# Mutations in a minibinder against a Streptomyces pentapeptide repeat protein

The target is a pentapeptide repeat-containing protein from Streptomyces.

Target sequence: MARCNFKYATLDVADFSGGALVLSDLSGARTRSANFSNTLLSGSNFSRAHMEGVNLTDARLGTRGSGARQVAAANLTDASLQSANLTRADLRGVNLTRAVLNGANLTDANLAGASLRGANLANNVYNDHVSLNAADLRGADLRGVDFSSADLRGADLSGAKLTGAQFKGAKVDKNTRGMPAS

Starting minibinder: MVTVTIKFKALDSDESVEVTVKLKDGDSATHTFTLKSGATVTVTVTKKDGSDEVDIDLEMSDNAKLKITIAVED

All structures and binding effects described here were computed and would need experimental confirmation.

## Round 1: D55Y

The D55Y variant was predicted to bind about as strongly as the starting design, which remained the template, meaning the best design so far. In the binder's fifth strand, D55 had rested against target N5, whereas the tyrosine only grazed target R3. Neither contact appeared decisive.

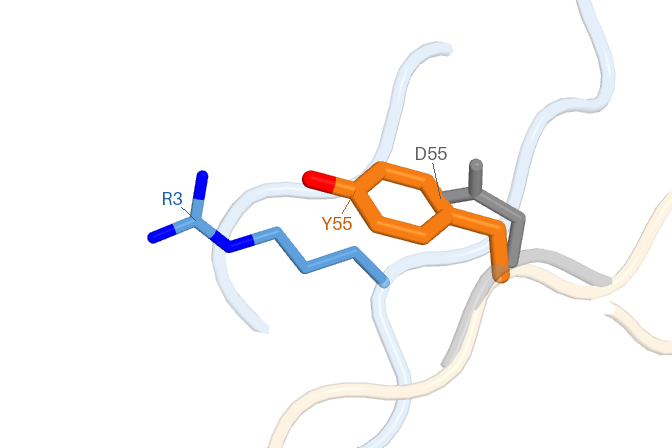
Close-up of D55Y near target R3, with the old side chain in gray, the new one in orange and target residues in blue. Throughout, dashed lines are the polar contacts of just the one model drawn; some don't hold up in repeat predictions, and the text doesn't count them.

## Round 2: I56T

Once I56T was introduced, the predicted interaction weakened, and the mutation was dropped. Binder I56, also in strand 5, had paired its backbone with target N5 and set its side chain against target F6. The variant could not be placed reliably on the target. Threonine can make the same backbone bonds, so the likely cost was a smaller, more polar side chain beside an aromatic ring.

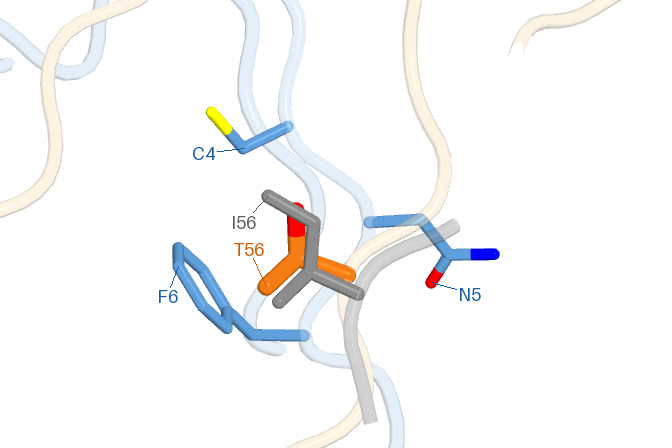
Close-up of I56T with target C4, N5 and F6.

## Round 3: D52N

Grafting D52N onto the template left its modelled grip essentially unchanged, and the mutation was not kept. Either residue in this binder loop merely brushed target M1, so the charge seemed to matter little.

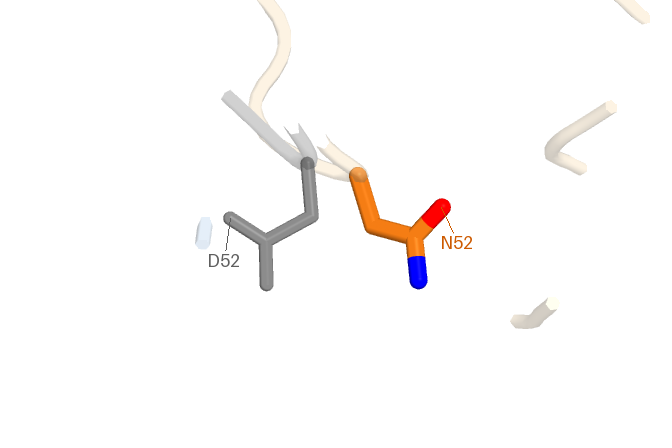
Close-up of D52N, with no target residue near enough to be drawn.

## Round 4: L11I

The L11I variant was expected to bind about as well as the template, which stayed in place. Binder L11 lay in a loop against target D15, and isoleucine made only glancing contact with target V13 and D15. A hydrophobic residue of the same size was apparently an adequate substitute.

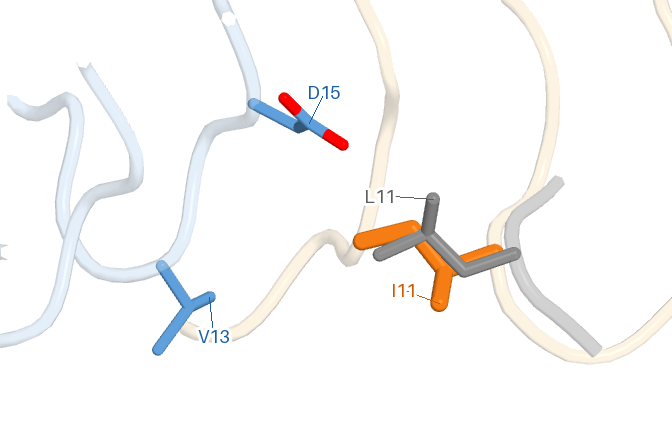
Close-up of L11I with target V13 and D15.

## Round 5: E53Q

With E53Q, the computed interaction persisted much as before, and the template was retained. Glutamate and glutamine at this strand 5 position both leaned on target R3, suggesting that a negative charge was not essential even beside an arginine.

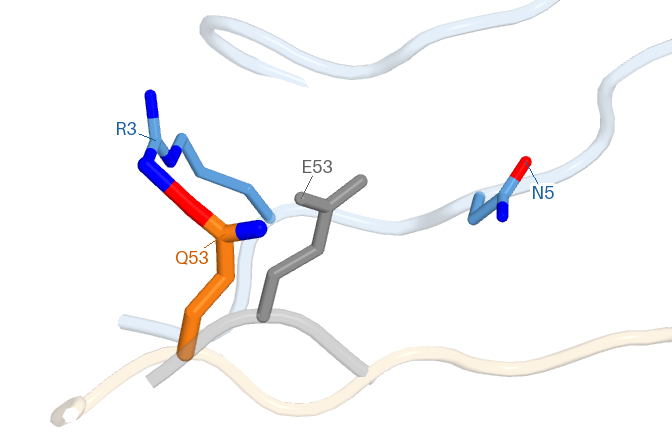
Close-up of E53Q with target R3 and N5.

## Round 6: I70N

Adding I70N loosened the predicted grip, and the mutation was discarded. Binder I70, in strand 6, had only lightly touched target C4, F6 and L21, and the variant had no dependable binding position. Those neighbours are hydrophobic, so a polar amide may have been costly to bury among them, or may have unsettled the binder's own core.

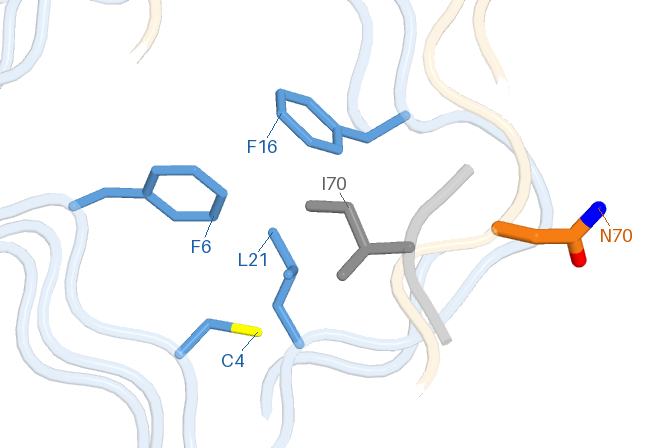
Close-up of I70N, laid onto the earlier design's pose, with target C4, F6, F16 and L21.

## Round 7: L11R

The L11R variant was predicted to bind less strongly than the template and was set aside. Binder L11 had lain against target D15, which might seem to invite an arginine, but no trustworthy complex emerged. Given that isoleucine was tolerated, the loop may have needed a hydrophobic residue more than a complementary charge.

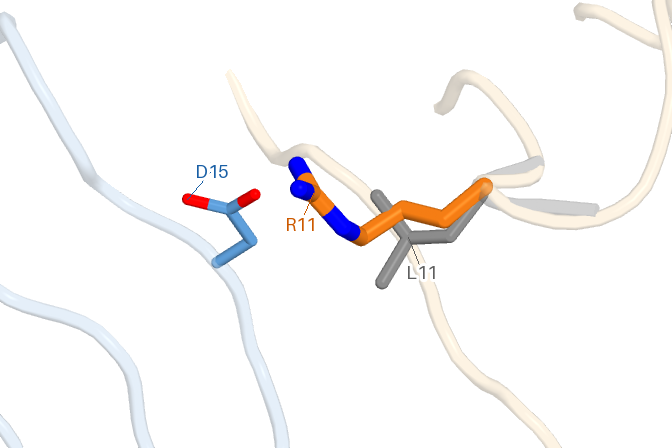
Close-up of L11R, laid onto the earlier design's pose, with target D15.

## Round 8: I68L

Introducing I68L weakened the modelled interaction, so isoleucine stayed. In strand 6, binder I68 had formed backbone hydrogen bonding with target D15 and nestled against target F16. The leucine variant's placement was uncertain. Because the two residues share size and hydrophobicity, shape was the probable cause: isoleucine branches next to the backbone and favors strands.

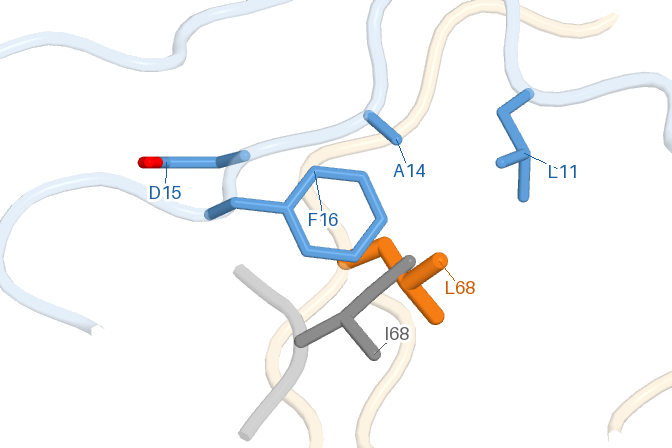
Close-up of I68L with target L11, A14, D15 and F16.

## Round 9: L58F

Grafting L58F onto the template improved its predicted grip, and the variant became the new template. In strand 5, binder L58 had contacted target L11. Phenylalanine instead lay against target C4 and F6 and paired its backbone with target N5, while binder I56 gained contact with target A2. These changes suggested that the strand had shifted along the target's first strand, seating the ring on a hydrophobic patch.

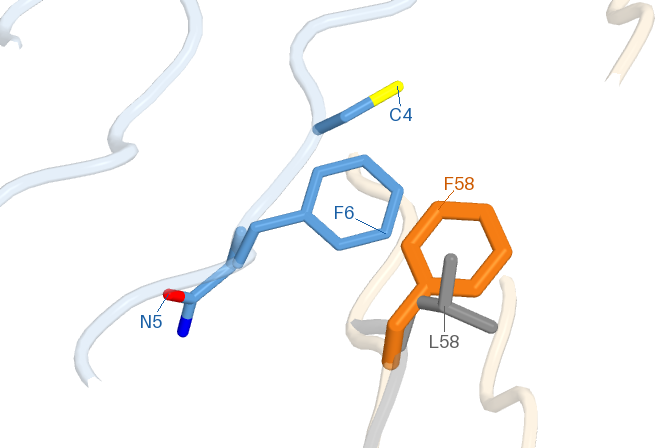
Close-up of L58F with target C4, N5 and F6.

## Round 10: L11S

The L11S variant was predicted to bind far less strongly than the new template and was rejected. Binder L11's contact with target D15 gave way to a complex that could not be modelled with confidence. Serine, like arginine, removed hydrophobic character that isoleucine had preserved, which may have been needed to hold the loop in shape.

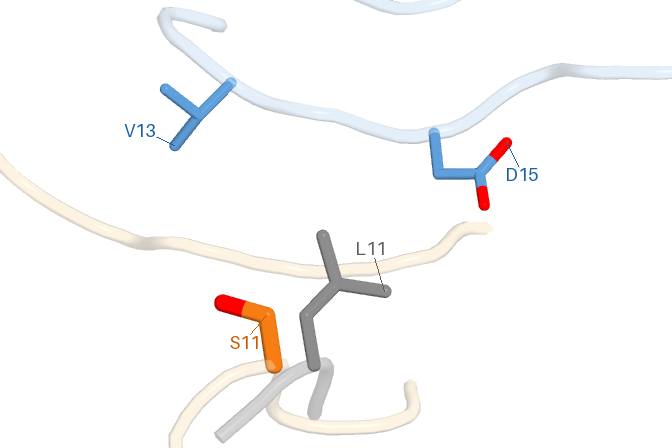
Close-up of L11S with target V13 and D15.

## Round 11: K67N

Once K67N was introduced, the computed interaction weakened sharply, and the template was kept. Binder K67, in strand 6, had lain along target D15, formed a salt bridge with it, and hydrogen-bonded to both the backbone and side chain of target S17. The variant had no reliable pose. Asparagine is short and neutral, and presumably could not sustain that network.

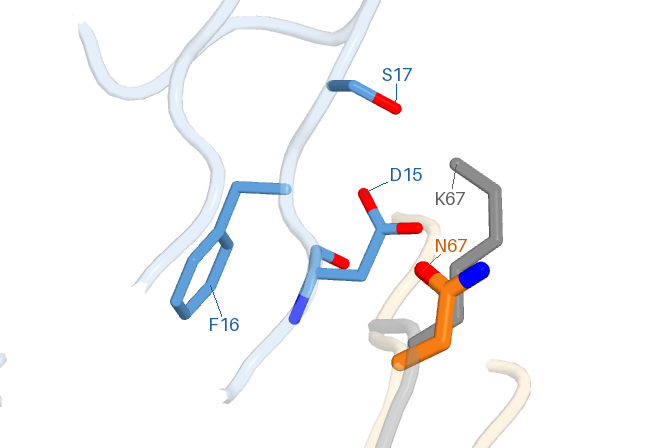
Close-up of K67N, laid onto the earlier design's pose, with target D15, F16 and S17.

## Round 12: K67R

Adding K67R greatly improved the predicted grip, and it joined L58F in the template. Arginine kept lysine's packing and salt bridge with target D15 and its hydrogen bonds to target S17, so the contacts alone did not explain the gain. Its broad guanidinium group may have engaged those partners with better geometry.

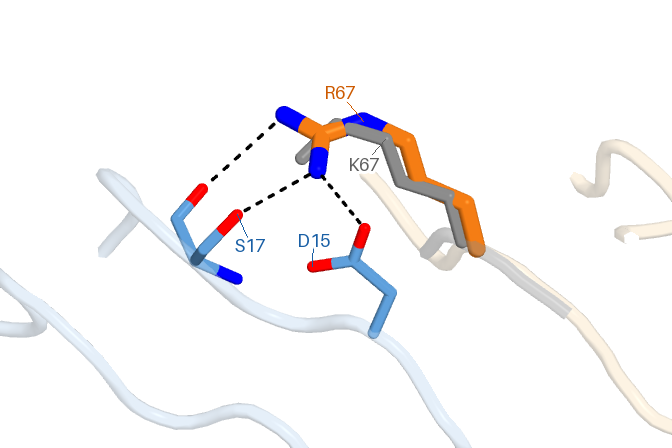
Close-up of K67R with target D15 and S17.

## Round 13: F58V

The F58V variant was expected to bind far less strongly than the template, so phenylalanine stayed. Binder F58 had covered target C4 and F6 and bonded to the backbone of target N5, whereas the valine variant could not be positioned with confidence. Valine is hydrophobic and suits strands, but was probably too small for this patch.

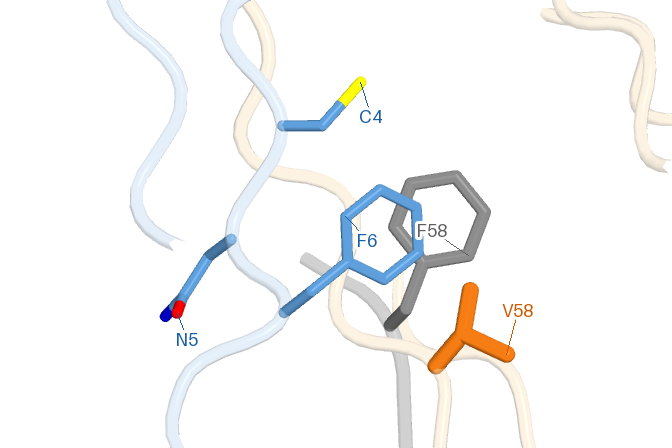
Close-up of F58V with target C4, N5 and F6.

## Round 14: E53Y

With E53Y, the predicted interaction strengthened, and the mutation was carried forward. In this template, binder E53 had formed a salt bridge with target R3. Tyrosine gave that up and spread across target M1, R3 and L23, while binder V54 lost contact with target A2. The broader packing of the ring apparently outweighed both losses, consistent with the earlier indifference to glutamine.

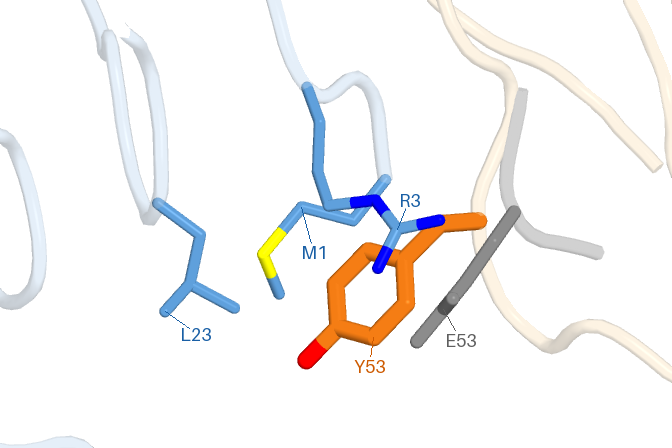
Close-up of E53Y with target M1, R3 and L23.

## Round 15: F58V

Grafting F58V onto the template that now carried Y53 greatly loosened its modelled grip, and the mutation was again dropped. Binder V58 retained the backbone bond to target N5 and the contact with target F6, but lost phenylalanine's contact with target C4. This supported the inference that side-chain coverage mattered here beyond strand pairing.

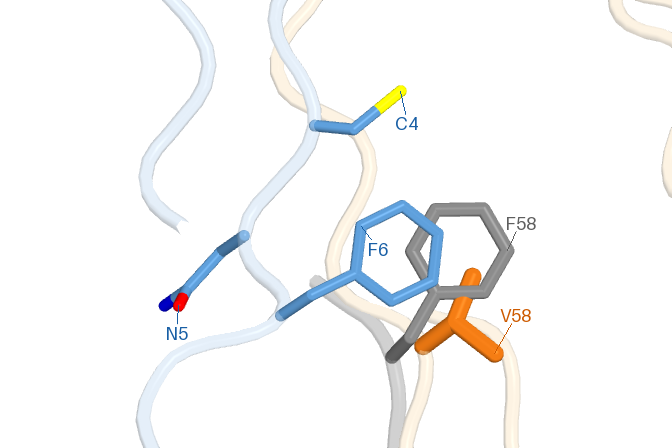
Close-up of F58V with target C4, N5 and F6.

## What the predictions favor

The best design combined E53Y, L58F and K67R. It was predicted to bind far better than the starting design, with a confidently modelled interface.

Final minibinder: MVTVTIKFKALDSDESVEVTVKLKDGDSATHTFTLKSGATVTVTVTKKDGSDYVDIDFEMSDNAKLRITIAVED

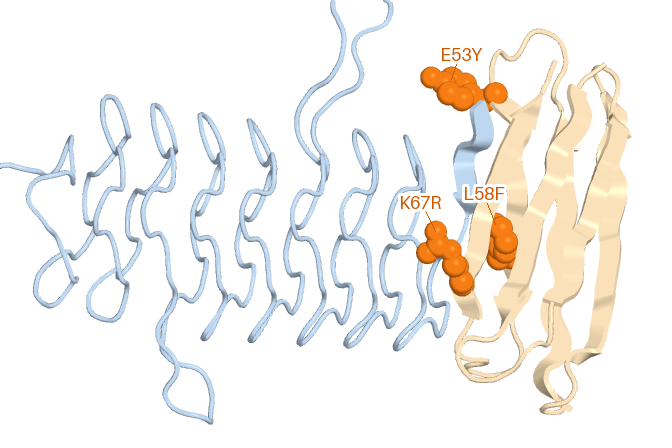
The whole final complex, with the target in pale blue, the binder in pale orange and side chains that differ from the start as orange spheres.

Two binder strands carried the interface through backbone pairing. In strand 5, V54, I56 and F58 ran along target M1, R3 and N5, and in strand 6, L66 and I68 paired with target D15.

On that framework, the predictions favored aromatic rings at binder position 53, over target M1, R3 and L23, and at position 58, over target C4 and F6. Position 67 called for a long, positively charged side chain reaching target D15 and S17, preferably arginine. Isoleucine was preferred over the alternatives tried at 56, 68 and 70, and either leucine or isoleucine served at 11. Positions 52 and 55 each tolerated a substitution early on, although D55 formed a salt bridge with target R3 in the final model.

The predictions argued against polar residues at binder positions 11, 56 and 70, a small side chain at 58, a short neutral one at 67, and even the conservative change to leucine at 68.